Mutating a minibinder against a Vibrio DUF4145 protein

The target was a DUF4145 domain-containing protein from Vibrio, possibly just one domain of it. Its binding site was mostly helical and mixed nonpolar side chains with polar ones.

Target sequence: MKIKDDKNKFKGLSNIKNASTWFDVLKSDDRSAVLISCAAFDAKLERILDNSFKSGVSNKVVNQFAKRIDLCFELGLISKQVQSELHALREIRNAFAHNIFGCSFENPDVLNELKKVKSAELAGASFNEPRIYFHTAVLILDNALETVIQQNSASDA

Starting binder, 90 residues: SKKEEIKFLLKFIQNVLKRVKKEGGNKDEVDKLMKEIDDAKDNFDEDALKKLLDRIEEFLKDFVKKVDDEMLKPIVNAALTVVGEIREIL

Predicted starting complex, target first:
């Protein structure tokens, strides 16, 4: 499965709004948890950009996860820290996507990227439990993106 | 299951409370809340858990008003969102 096409497979994931909905995703195997989480974040970034451009046409100029992260930051919609941490998750997703025989949270390259998500460490997650560290990162980053989505909806009222 | 989902979310809240204690939250109140979270994970009681969630929310709301750290405030707010999500599961 090619990484560039995975966001369209998960279009409905932009509606994942709470941790109970995230639970089934995050309880799955390492590959599924990473791929689905990143697809959901990319879908939420697309939703953020759609709300910011109102016409919806400008969103077609940016069609890659990395570029959506950067554009949201350049527009001031997410912080530098959120941008950096989303890129760390994108690199983890790339490691899982390019490893045919299995990648896991025991893989040193995955672990090196995971520790860049400093918000999870600040939230008290231990790197000795890297799957819990990843789940903590997902919950924090999801809340950050949902806050942006909700602020845009409230301003339209 | 419902219980497994709630334990997962309570673990997240517990980890945030550990950080809050380190960052100047009232140590005795954090220790009490964390012990009650451990008890809730072992001895599931919806009425007790609802009361515990109210106390966690009140404590975290008071703490977040005092926080000036740009990284810590979103983390505490994420924990407050998770409190609300546990209520919806219950």
């Amino acid at each position: 499965m090619k990484i560039k096409d995975d966001k369209n497979k998960f279009k409905g994931l932009s509606n994942i709004k709470n941790a109970s909905t995230w639970f089934d995703v995050l309880k799955s195997d390492d590959r599924s948890a990473v791929l689905i989480s990143c697809a959901a974040f990319d879908a939420k970034l697309e939703r953020i950009l759609d709300n910011s451009f109102k016409s919806g046409v400008s969103n077609k100029v940016v069609n890659q996860f990395a570029k959506r992260i950067d554009l949201c930051f350049e527009l001031g919609l997410i912080s530098k820290q959120v941008q950096s941490e989303l890129h760390a998750l994108r690199e983890i997703r790339n490691a899982f996507a390019h490893n045919i025989f299995g990648c896991s949270f025991e893989n040193p390259d995955v672990l090196n990227e995971l520790k860049k998500v400093k918000s999870a460490e600040l939230a008290g997650a231990s790197f000795n439990e890297p799957r819990i560290y990843f789940h903590t990162a997902v919950l924090i980053l999801d809340n950050a993106l949902e806050t942006v989505i909700q602020q845009n909806s409230a301003s339209d009222a | 299951s419902k219980k497994e989902e709630i334990k997962f979310l309570l673990k997240f809240i517990q980890n945030v409370l550990k950080r809050v204690k380190k960052e100047g939250g009232n140590k005795d109140e954090v220790d009490k809340l964390m012990k009650e979270i451990d008890d809730a994970k072992d001895n599931f009681d919806e009425d007790a858990l609802k009361k515990l969630l109210d106390r966690i929310e009140e404590f975290l709301k008071d703490f977040v008003k005092k926080v000036d750290d740009e990284m810590l405030k979103p983390i505490v707010n994420a924990a407050l969102t998770v409190v609300g999500e546990i209520r919806e599961i219950l």

All structures and binding outcomes here were computed rather than measured. The binder's helix 1 ran past target F23, L139 and A123, while its helix 4 faced target L122, I140 and N143. Each step mutated the incumbent, the best design so far.

Step 1 was E5→Q + N15→G + R19→H. E5 had touched target S20 and F23, N15 had met target G124, and R19 had hydrogen-bonded to the backbone of target E121 and L122. Predicted binding was impaired. Q5 kept its partners, but G15 only grazed the target and H19 lost the E121 bond, so the shorter side chains at 15 and 19 may have been responsible.

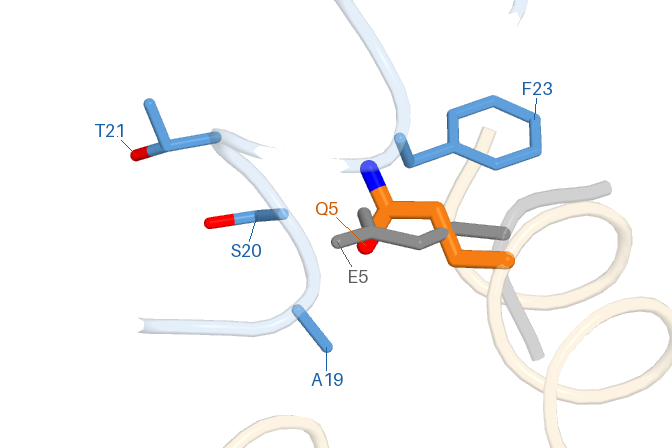
E5→Q beside target S20 and F23, with the old side chain gray, the new one orange and target residues blue. Here and below, any dashes link polar atoms that lie close in one sampled model; the text goes by what most predictions agree on, which may be fewer bonds.

Step 2 was L9→Q + F12→L. L9 had rested on target A19, and F12 on target T136, L139 and I140. The modelled grip loosened. The binder shifted, bringing Q9 to target F23 and L12 to target I132, H135 and T136. Leucine probably filled the nonpolar patch less well than a ring.

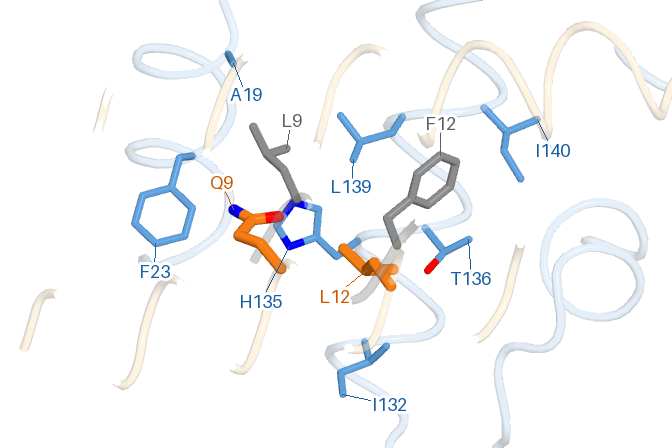
F12→L + L9→Q with target A19, F23, T136, L139 and I140.

Step 3 was V16→Y + R19→H + I75→T. V16 had shared a backbone hydrogen bond with target A123, R19 had bonded to target E121 and L122, and I75 had nestled against target S119, L122 and A123. The combination was predicted to disfavor binding strongly. No reliable pose emerged; tyrosine's bulk or threonine's polarity may have contributed.

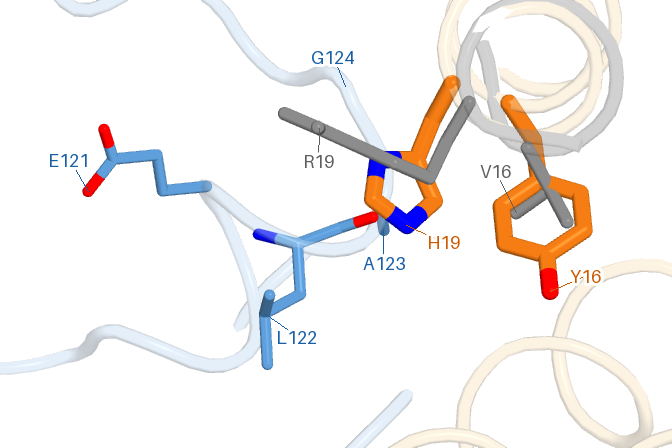
R19→H + V16→Y near target E121, L122 and A123.

Step 4, E5→Q + I75→E + A78→E, altered the contacts with target S20 and F23, with target L122 and A123, and with target I140 and N143, respectively. It likely made a far looser binder, which could not be placed with confidence. Burying carboxylates against nonpolar surface costs them their water, a plausible cause.

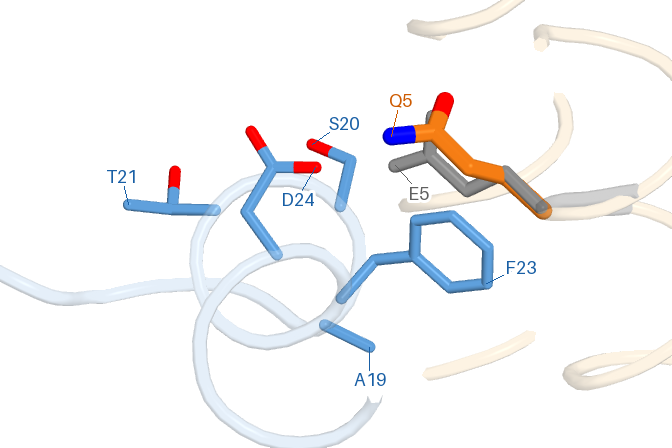
E5→Q, laid onto the incumbent's pose, near target S20 and F23.

Step 5 was S1→L + I75→K + E85→W. S1 had no steady partner, I75 sat against target L122 and A123, and E85 touched target N18 and hydrogen-bonded to the backbone of target A19. According to the prediction, the variant was much worse at holding the target. Its position was unresolved, perhaps because a positive charge at 75 fitted no better than a negative one.

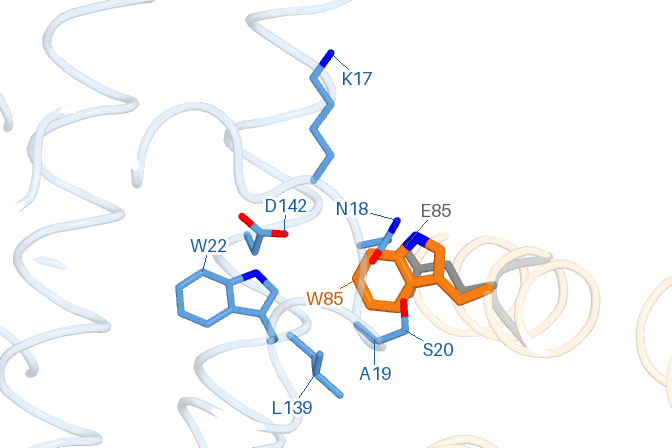
E85→W, laid onto the incumbent's pose, near target N18, A19 and W22.

Step 6 was M71→L + L72→F + E85→Q. M71 had touched target Q81 and L122, L72 target L122, and E85 target N18 and A19. The variant was expected to bind more avidly and became the incumbent. L71 kept Q81, F72 only brushed L122, and Q85 touched A19 without the hydrogen bond. These thinner contacts did not explain the gain.

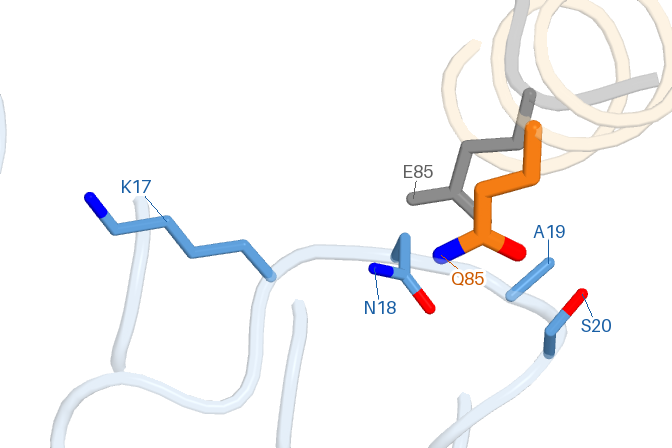
E85→Q near target N18 and A19.

Step 7 was E4→K + F8→L + R19→E. E4 had skimmed target F23, F8 had lain against target F23, L26, H135 and L139, and R19 against target L122. Predicted binding was severely impaired, and no dependable pose was found. Losing the well-surrounded ring was one candidate cause, the charge reversals another.

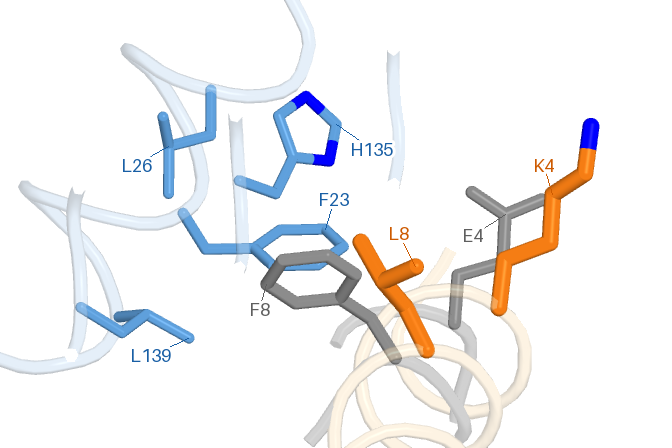
F8→L + E4→K with target F23, L26, H135 and L139.

Step 8 was L9→Y + R19→W. L9 had lightly touched target A19 and L139, and R19 had leaned on target L122. The modelled grip loosened greatly. Y9 and W19 hydrogen-bonded to the backbones of target A19 and L122, respectively, but binder F8 lost target L139. The larger rings may have disturbed the seating of helix 1.

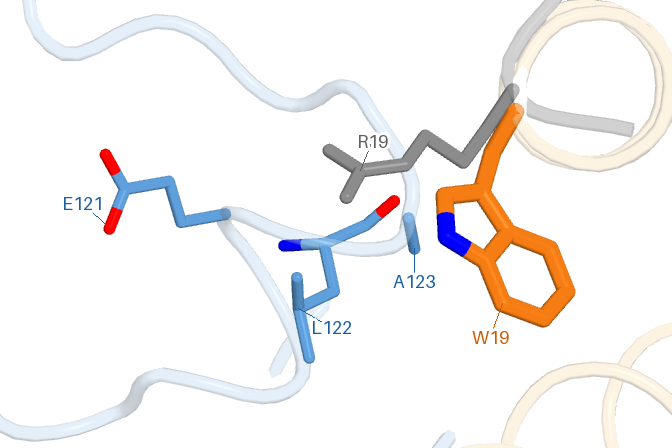
R19→W beside target E121, L122 and A123.

Step 9 was L71→R + V82→A + Q85→D. L71 had met target Q81, V82 had grazed target L139, and Q85 had touched target A19. The set was predicted to favor binding and was carried forward. R71 reached target L122, perhaps using its long hydrocarbon stem, while A82 made no steady contact and D85 stayed on A19. No single mutation could be credited.

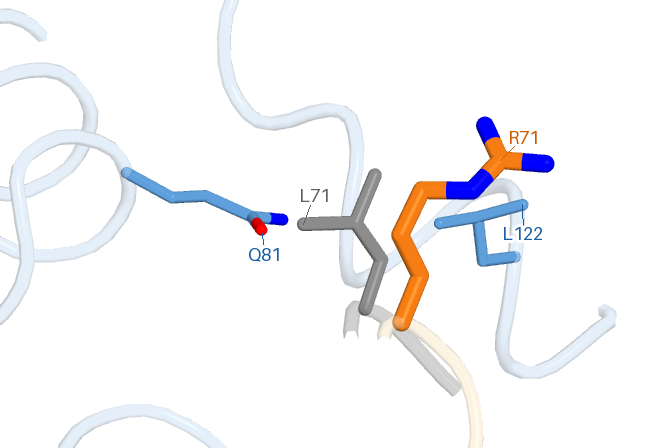
L71→R with target Q81 and L122.

Step 10 was K11→E + R71→Q + I75→E. K11 had brushed target I132, R71 and I75 had shared target L122, and I75 also met target A123. This likely made a far looser binder. It had no trustworthy pose, again consistent with position 75 rejecting charge.

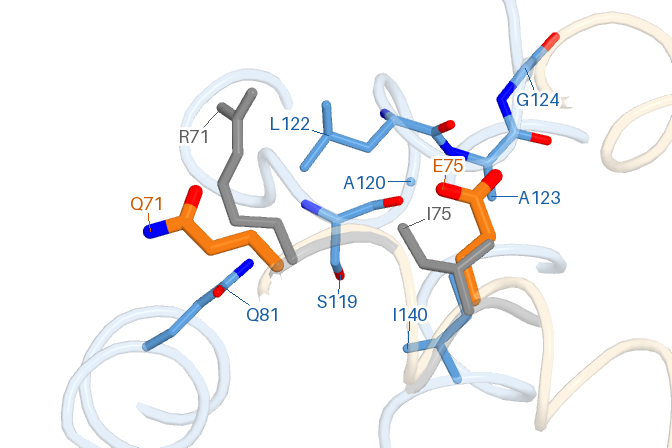
I75→E + R71→Q, laid onto the incumbent's pose, near target Q81, L122 and A123.

Step 11 was R71→K + A78→G. R71 had rested on target L122, and A78 on target I140 and N143. The prediction made the variant much worse at holding the target. K71 moved to target Q81, G78 hardly reached N143, and binder E4 lost its salt bridge to target K27. Glycine removed a contacting methyl group and may also have destabilized the helix.

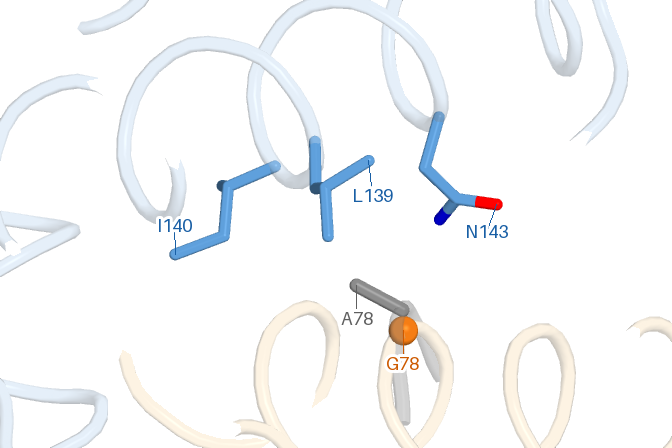
A78→G beside target L139, I140 and N143.

Step 12 was K11→R + V16→L + A78→E. K11 had skimmed target I132, V16 had bonded to and touched target A123, and A78 had met target I140 and N143. The variant was expected to bind less avidly. R11 settled against I132 and L16 kept its contacts, but E78 exchanged I140 for target L139, and binder E4's salt bridge disappeared. Glutamate remained compatible with a pose here, but probably fitted less well than alanine.

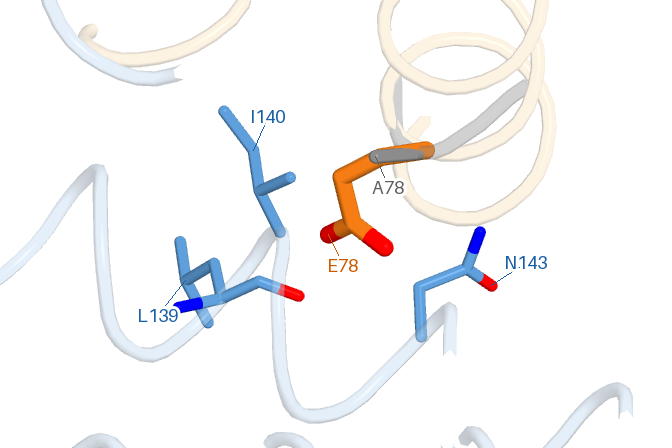
A78→E beside target L139, I140 and N143.

Step 13 was E5→D + F8→M + R19→H. E5 had hydrogen-bonded to target S20, F8 had lain among target F23, L26, H135 and L139, and R19 against target L122. Predicted binding was badly impaired, leaving the placement uncertain. As in step 7, both F8 and R19 were replaced, so their effects could not be separated.

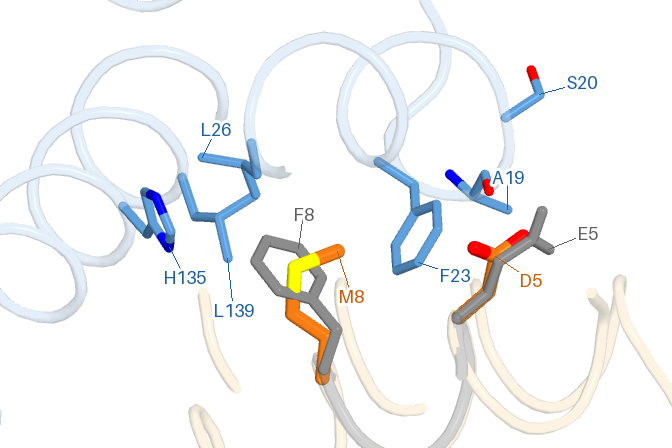
F8→M + E5→D with target S20, F23, H135 and L139.

Step 14 was E5→F + I75→F. E5 had contacted target S20 and F23, and I75 target L122 and A123. The modelled grip loosened sharply, and no convincing complex formed. Phenylalanine is nonpolar, so if position 75 was responsible, size or shape was the likely problem.

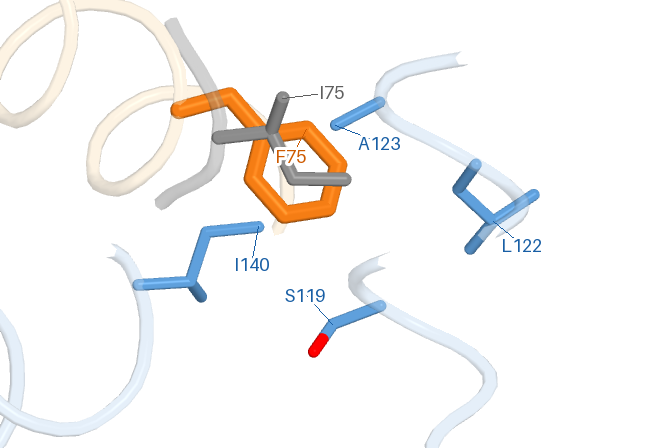
I75→F near target S119, L122, A123 and I140.

Step 15 was E4→L + E5→I + F12→Y. E4 had formed a salt bridge with target K27, E5 a hydrogen bond with target S20, and F12 had covered target T136, L139 and I140. The set was predicted to disfavor binding. Both polar links vanished. Y12 kept its patch and added target A123, but binder V16 lost that residue, suggesting that the extra hydroxyl crowded it out.

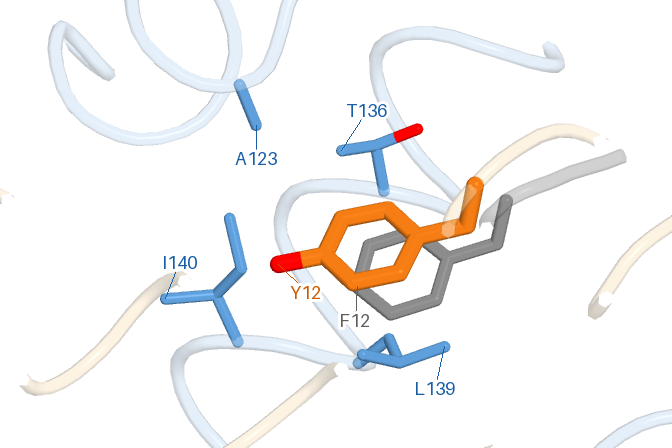
F12→Y with target A123, T136, L139 and I140.

Step 16 was E5→F + P74→M. E5 had touched target F23 and bonded to target S20, while P74 had only grazed target N143. This likely made a tighter binder, the new incumbent. F5 lay against target W22, F23 and L26, and M74 reached target I140, although binder F8 lost target F23 and binder V16 lost target A123. New nonpolar contact plausibly outweighed those losses, and removing proline may have helped the helix. The result also pointed to I75→F as the trouble in step 14.

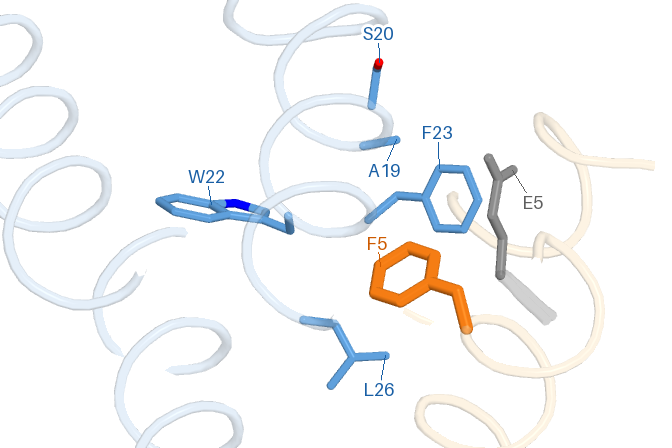
E5→F with target S20, W22, F23 and L26.

Step 17 was L9→Y + D85→F. L9 had rested on target L139, and D85 had brushed target A19. According to the prediction, the variant was worse at holding the target. Both rings touched A19, and Y9 bonded to its backbone while keeping L139. The added contacts did not explain the decline, though Y9 had also appeared in the setback of step 8.

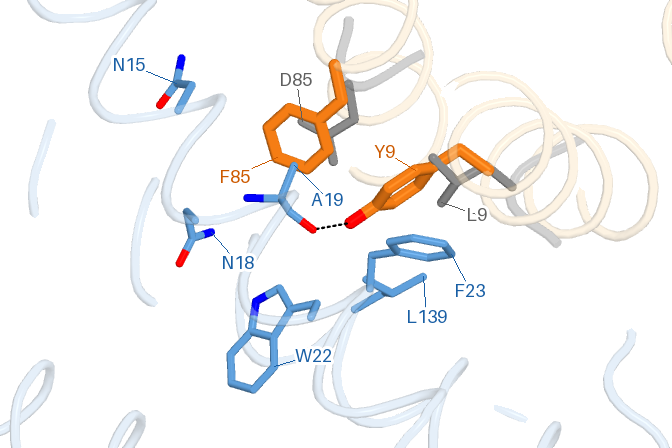
L9→Y + D85→F with target A19, F23 and L139.

Step 18 was V30→A + R71→V + I75→V. V30 had no steady partner, R71 had touched target Q81, and I75 target S119, L122, A123 and I140. The variant was expected to bind more avidly and was kept. A30 stayed off the target, V71 met Q81, S119 and L122, and V75 retained all but I140. Binder V16 regained target A123 and binder M74 reached target A144, so the smaller side chains may have allowed a closer fit.

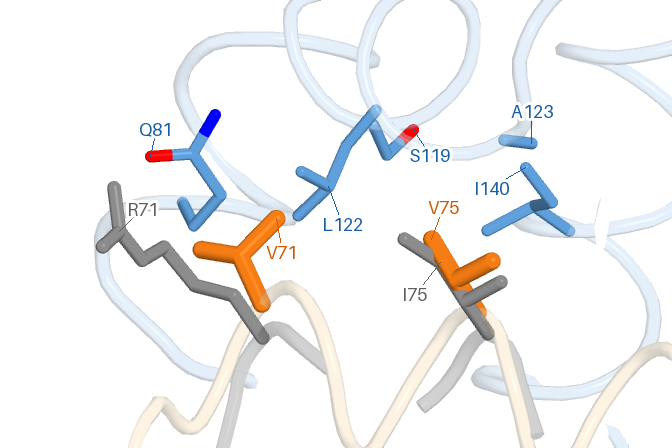
I75→V + R71→V with target Q81, S119, L122 and A123.

That variant was the overall best, with a confidently modelled interface and far better predicted binding than the start. It carried E5→F + V30→A + M71→V + L72→F + P74→M + I75→V + V82→A + E85→D.

Final sequence: SKKEFIKFLLKFIQNVLKRVKKEGGNKDEADKLMKEIDDAKDNFDEDALKKLLDRIEEFLKDFVKKVDDEVFKMVVNAALTAVGDIREIL

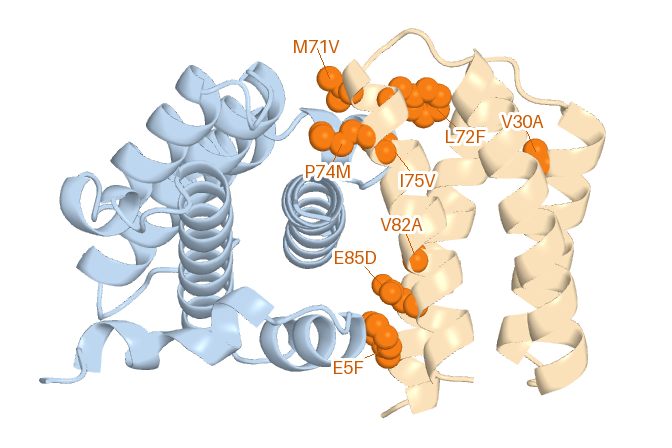
The final complex, with the target pale blue, the binder pale orange and side chains that differ from the start as orange spheres.

Because mutations came in groups, the preferences for single positions remained inferences. On binder helix 1, the predictions favored phenylalanines at 5, 8 and 12, covering target F23, H135, T136, L139 and I140. They also favored keeping L9 against target L139, V16 against target A123 and R19 against target L122. On helix 4, they favored valines at 71 and 75 against target S119 and L122, with methionine at 74 and alanine at 78 against target I140. Binder T81, never mutated, supplied a hydrogen bond to target N143.

The predictions argued against charged, polar or aromatic side chains at binder position 75, glycine or glutamate at 78, and tyrosine at 9. Every variant that replaced F8, F12 or R19 also fared worse. Overall, they favored well-fitted nonpolar contact, and extra hydrogen bonds or bulk did not guarantee a gain.